Interviewer: The target is an MPN domain-containing protein from Bacillota.

Target sequence: MRVLRYKTKLVNKKAVLVKESSRNYPDMPRNQFRRSSDVASFGKGYLHLHDETEEYIYMLCLDTRCRLIALFEISHGSVDTSVISPREVFQKALLANASNIIMLHNHPSGDSQPSSNDIAVTQRLEDTGVIVGIRVVDHVIIGHENCYSICEDRYISESNNTNTELEKENKNDGN

Starting minibinder: MSESDEEEAWRLIYKYYPELQEKMTLEEFRKRAEPYIRKILGGGTSEEVLEALNALFDEIERLL

Backbone model:
């Protein structure tokens, strides 16, 4: 999978995308995020989030086929998810022509259980996404030993567990 | 664009701004935000939606 990392800059008072890097990640067959475990594997295998000492917040921008079209770092440091701005998230997603987004961050403490702020910001992003026409598919938290899917409301199972999909877990095709 | 879709959009935005709820009613907010919400829900290009979204958030910031 080709991973295109972007940031935004002002050019003539308009926000534009600036490519920061283009790198290959071969461990994502079909270049699709079909399960929460795909997101967790990317967060660990490409971003190495389980090894970070600081909290990083990323957004994955996807097309209608759930293929990665853009990667953004939203923030990093000792700040919590309460600093996630729906305005900034959806500005970047719209500039990237995203159909869907996935939020991704780590807990340096090692436990991926979501905070009340993690849950609240996810709901706010989902509600804003309905208005803007960009679906929030999931918000995945990376810990040391486990990962959590906020939208599935559970720890992410190893690949041998049944019936885990980002789009359809207990929601009858959430598209 | 349906009237119920617009009503849901107003309520969702208004819900997340406690200071705005203290300063004005949903109906007063709706009147101020209506032109921006209509553009967003009208389903134009990503650039058109982005411009309308930025204008909506600029308006909200002015009201706070």

Designer: All structures and binding changes here are computed from predicted interfaces, not measured.

Interviewer: The starting design is our reference. What happens with binder Ser46 to Gln and Leu50 to Pro?

Designer: The modelled interface deteriorates sharply, leaving no reliable pose. In the binder's fourth helix, Ser46 originally hydrogen-bonds to target Asn97, while Leu50 rests against target Gln91, Leu94 and Leu95. Proline probably disrupts that helix, though glutamine may contribute.

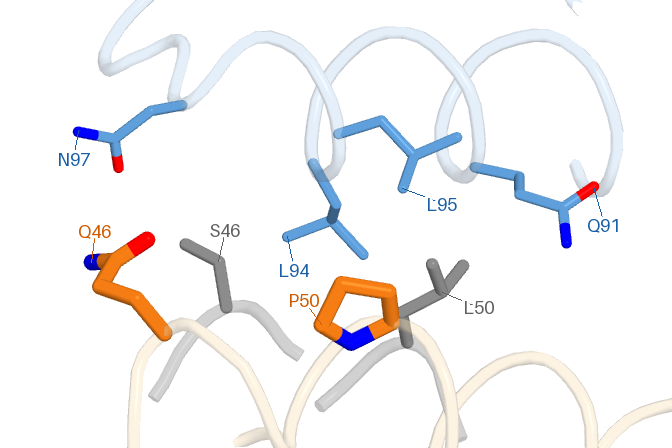
Leu50 to Pro and Ser46 to Gln by target Gln91, Leu94, Leu95 and Asn97, with old side chains gray, new ones orange and target residues blue. These views use one predicted model apiece and draw its polar contacts as dashes; some don't hold up in repeat predictions, and the text doesn't count them.

Interviewer: And Asn54 to Gln with Phe57 to Leu?

Designer: Again it deteriorates badly, with no dependable placement. On the same helix, Asn54 hydrogen-bonds to target Gln91 and Phe57 lies against target Arg87. Lengthening the amide or removing the ring could be responsible.

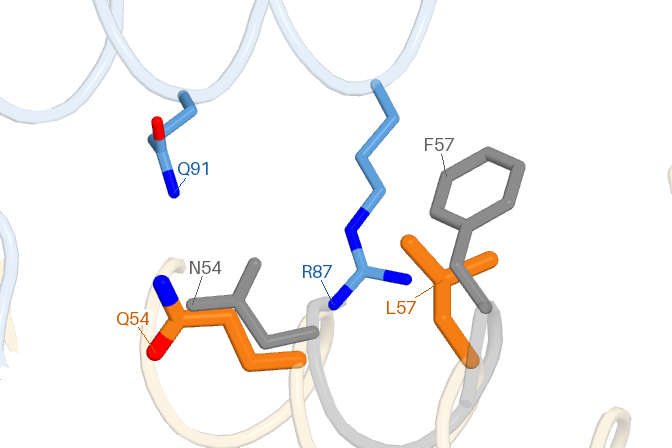
Asn54 to Gln and Phe57 to Leu near target Arg87 and Gln91.

Interviewer: What about Val49 to Pro with Phe57 to Arg?

Designer: The modelled interface deteriorates severely, and the pose becomes uncertain. Proline replaces a mid-helix valine touching target Leu94, and arginine brings positive charge toward target Arg87. Either could plausibly do harm.

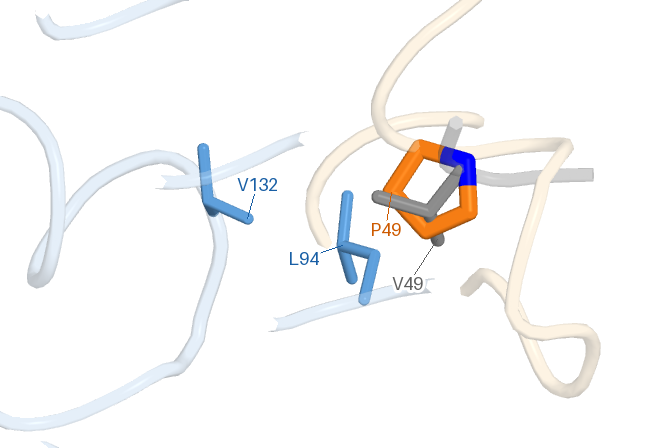
Val49 to Pro near target Leu94 and Val132.

Interviewer: Ile13 to Leu in the first helix, with Leu41 to Ile in the third?

Designer: It deteriorates. Position 13 still meets target Ile131 and position 41 still only grazes it. However, binder Leu12 and Ile40 lose Ile131, and Lys15 loses its salt bridge to target Asp127. Packing gained elsewhere apparently fails to compensate.

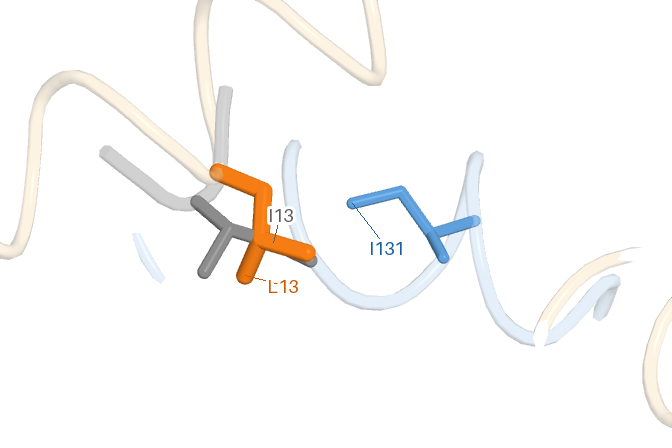
Ile13 to Leu beside target Ile131.

Interviewer: Next, Met1 to Pro and Asn54 to Leu?

Designer: The modelled interface improves greatly, making this the reference. Leu54 gives up the hydrogen bond to target Gln91 but nestles against both Gln91 and Arg87, whose long side chains offer nonpolar surface. Position 1 has no lasting contact either way, so leucine is the likelier cause, though it is not isolated.

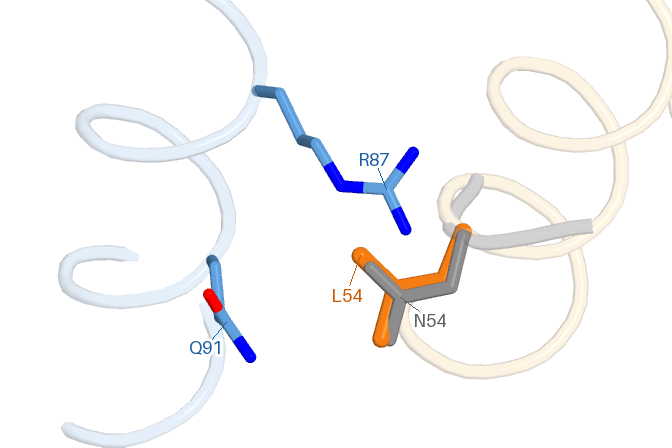
Asn54 to Leu beside target Arg87 and Gln91.

Interviewer: How about Ile13 to Ala and Glu59 to Leu?

Designer: A steep deterioration follows. Neither position holds the target steadily, before or after, so the contacts don't explain it. The binder's own fold may suffer.

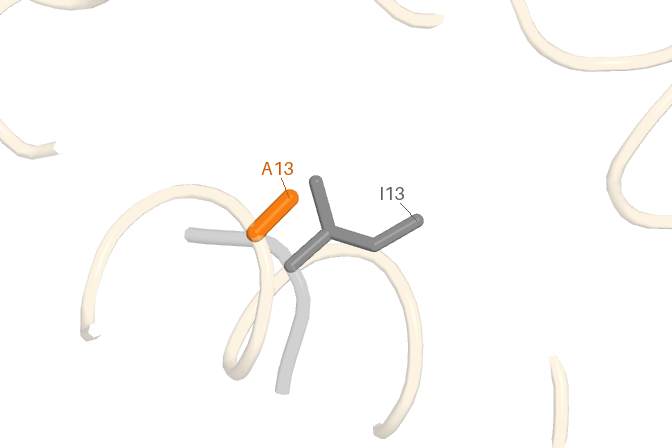
Ile13 to Ala, with no target residue close enough to draw.

Interviewer: Ala52 to Gly with Phe57 to Tyr?

Designer: The modelled interface improves, and both changes enter the reference. Position 52, in the fourth helix, stays out of contact. Tyr57 loses phenylalanine's contact with target Pro86 but keeps Arg87. A polar ring may suit arginine, but the contacts show no clear reason for the gain.

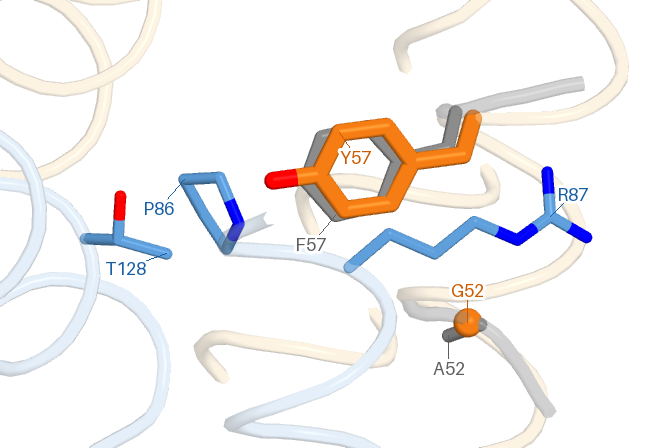
Phe57 to Tyr and Ala52 to Gly near target Pro86, Arg87 and Thr128.

Interviewer: What does Tyr17 to Gly with Asp58 to Asn do?

Designer: The interface deteriorates heavily, with no trustworthy pose. In the reference, loop residue Tyr17 hydrogen-bonds to target Arg124, and Asp58 forms a salt bridge with target Arg87. The changes remove both a ring and a charge, so their effects cannot be separated.

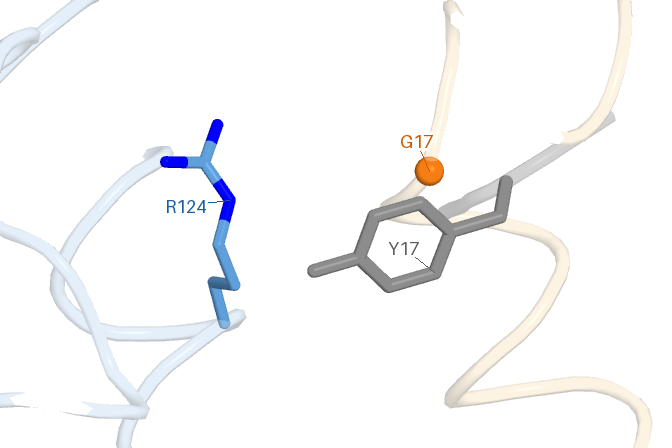
Tyr17 to Gly near target Arg124.

Interviewer: And Trp10 to Ala with Leu53 to Phe?

Designer: This improves the modelled interface and becomes the reference. Leu53 reached only target Val132, whereas Phe53 also meets Arg87, Phe90, Leu94 and Thr128. The ring probably fills a largely hydrophobic hollow, while position 10 makes no stable contact in either form. The gain comes despite losing binder Asp58's salt bridge.

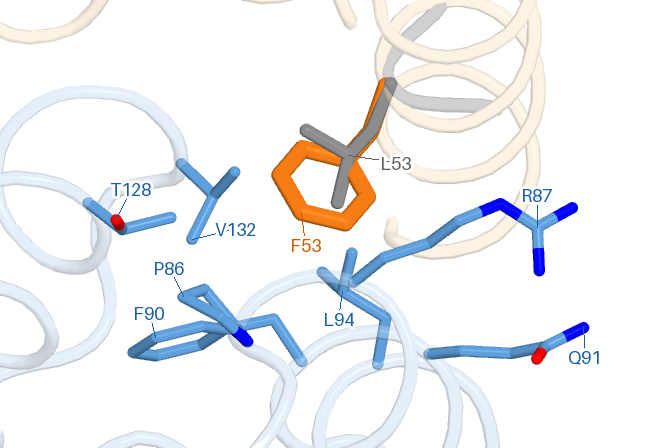
Leu53 to Phe among target Pro86, Arg87, Phe90, Gln91, Leu94, Thr128 and Val132.

Interviewer: Tyr16 to Met with Tyr17 to Ala?

Designer: Here it deteriorates. Met16, in the first helix, preserves packing against target Arg124 and Asp127 but loses the hydrogen bond to Asp127. Ala17 no longer holds Arg124. That suggests at least one tyrosine supplies something useful.

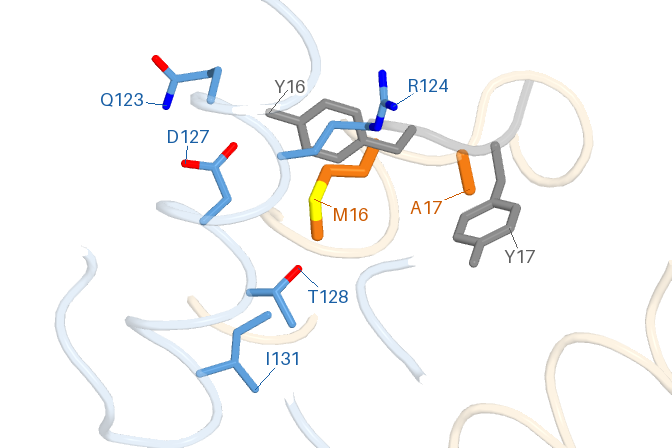
Tyr16 to Met and Tyr17 to Ala near target Gln123, Arg124, Asp127, Thr128 and Ile131.

Interviewer: Leu12 to Ala with Tyr17 to Phe?

Designer: The modelled interface is essentially unchanged, so the reference stays. Leu12 covers target Asp127, Val130 and Ile131, while alanine only brushes Asp127 and Ile131. Phe17 loses the hydrogen bond to target Arg124. Either these contacts are dispensable or binder Asp58's restored salt bridge offsets them.

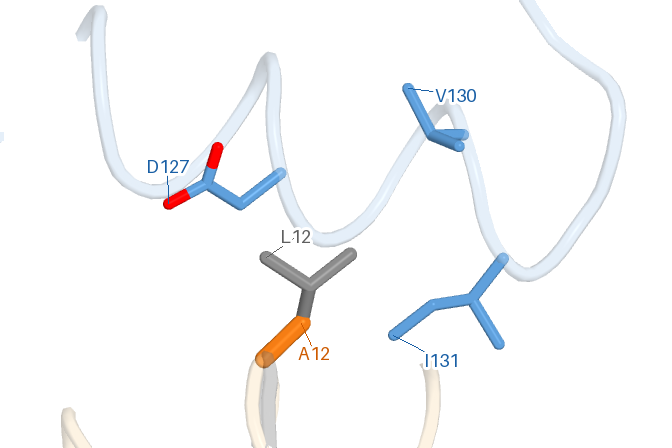
Leu12 to Ala near target Asp127, Val130 and Ile131.

Interviewer: What about Tyr17 to Trp with Ile40 to Met?

Designer: It deteriorates drastically, and no convincing pose emerges. Tryptophan may be too bulky by target Arg124, or flexible methionine may fit target Ile131 and Val132 less well than the third helix's Ile40 does.

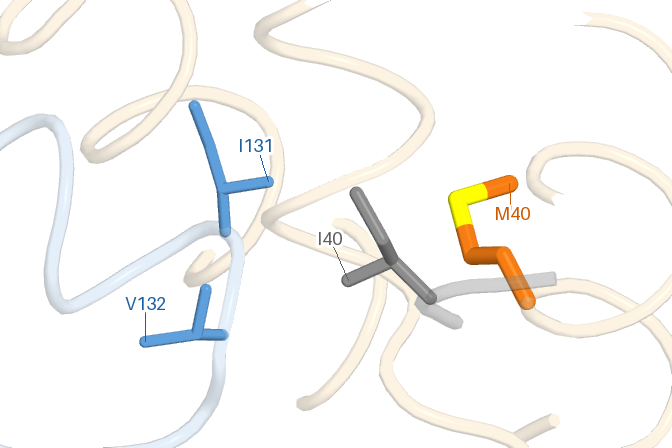
Ile40 to Met, laid onto the earlier pose, near target Ile131 and Val132.

Interviewer: Lys15 to His with Leu50 to Met?

Designer: The modelled interface deteriorates. Histidine, shorter and mostly neutral, loses the salt bridge to target Asp127. Met50 keeps target Leu94 and Leu95 but lets go of Gln91. Either loss could matter.

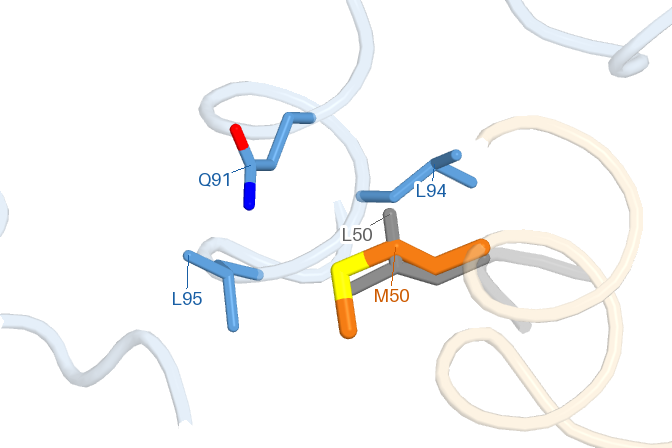
Leu50 to Met beside target Gln91, Leu94 and Leu95.

Interviewer: And Ala9 to Pro with Val49 to Ile?

Designer: It holds about level, and the reference is retained. Pro9, in the first helix, largely loses alanine's contact with target Ile131. Ile49 meets target Leu94 and Val132 just as valine does, suggesting either branched side chain fits.

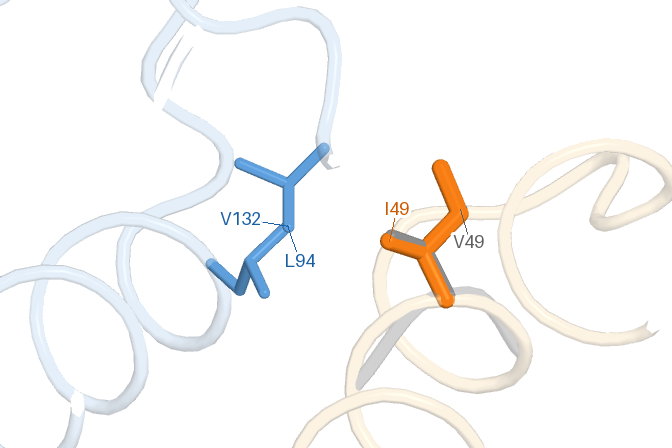
Val49 to Ile beside target Leu94 and Val132.

Interviewer: Tyr16 to Asp with Leu54 to Gln?

Designer: There is a large deterioration. Asp16 replaces a hydrogen bond to target Asp127 with a nearby like charge, and Gln54 scarcely reaches target Arg87 and Gln91. Repulsion and lost packing probably outweigh the salt bridges that binder Asp58 and Glu61 regain with Arg87.

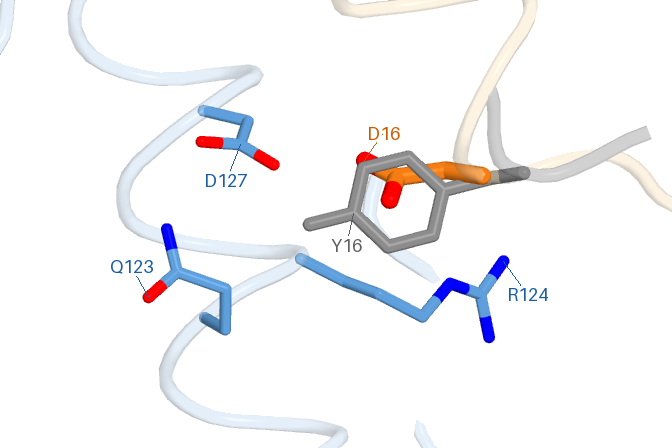
Tyr16 to Asp near target Gln123, Arg124 and Asp127.

Interviewer: How does Phe53 to Asn with Tyr57 to Gln fare?

Designer: The modelled interface deteriorates sharply, without a reliable pose. Smaller polar amides replace both rings, presumably vacating the hollow by target Phe90 and Val132 and uncovering target Arg87.

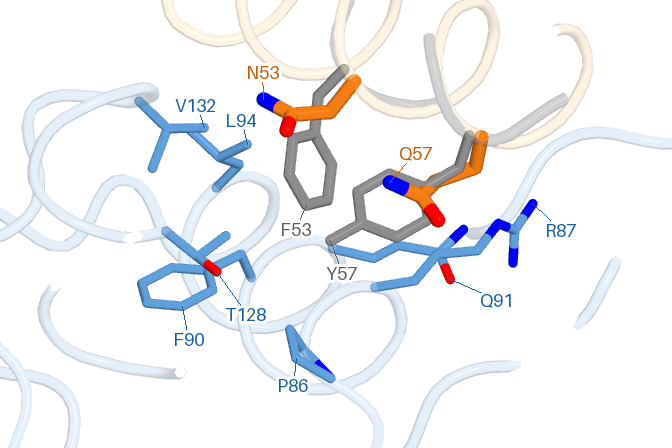
Phe53 to Asn and Tyr57 to Gln, laid onto the earlier pose, near target Pro86, Arg87, Phe90, Gln91, Leu94, Thr128 and Val132.

Interviewer: And Tyr17 to Trp with Leu54 to Ile?

Designer: It deteriorates severely, again with no settled placement. Both steps containing Trp17 end this way, which casts suspicion on it. Still, isoleucine branches nearer the backbone and may not reproduce leucine's fit against target Arg87 and Gln91.

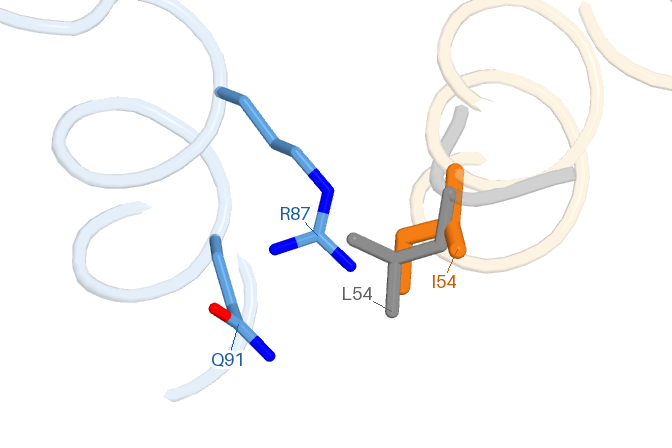
Leu54 to Ile, laid onto the earlier pose, near target Arg87 and Gln91.

Interviewer: Which design comes out best?

Designer: The reference carrying Met1 to Pro, Trp10 to Ala, Ala52 to Gly, Leu53 to Phe, Asn54 to Leu and Phe57 to Tyr. Its interface is confidently predicted and greatly improved over the start.

Final sequence: PSESDEEEAARLIYKYYPELQEKMTLEEFRKRAEPYIRKILGGGTSEEVLEGFLALYDEIERLL

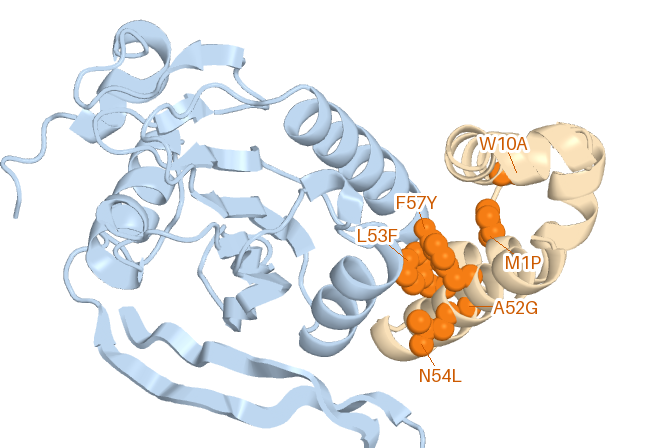
The final complex, with the target pale blue, the binder pale orange and side chains that differ from the start as orange spheres.

Interviewer: What does this target want from a binder?

Designer: Changes came in pairs, so individual preferences are inferences. The predictions favor an unbroken fourth helix with a hydrophobic face: phenylalanine at 53 by target Phe90 and Val132, leucine at 54 against Arg87 and Gln91, and tyrosine at 57 on Arg87. Binder Leu50 and valine or isoleucine at 49 cover target Leu94, with Ile13 and Ile40 on target Ile131.

At the polar edge, they favor keeping binder Lys15 and Tyr16 facing target Asp127, and tyrosine or possibly phenylalanine at 17. Salt bridges to target Arg87 seem less important than packing. They argue against proline within the fourth helix, amides at 53, 54 or 57, negative charge at 16, positive charge at 57, and tiny residues or tryptophan at 17.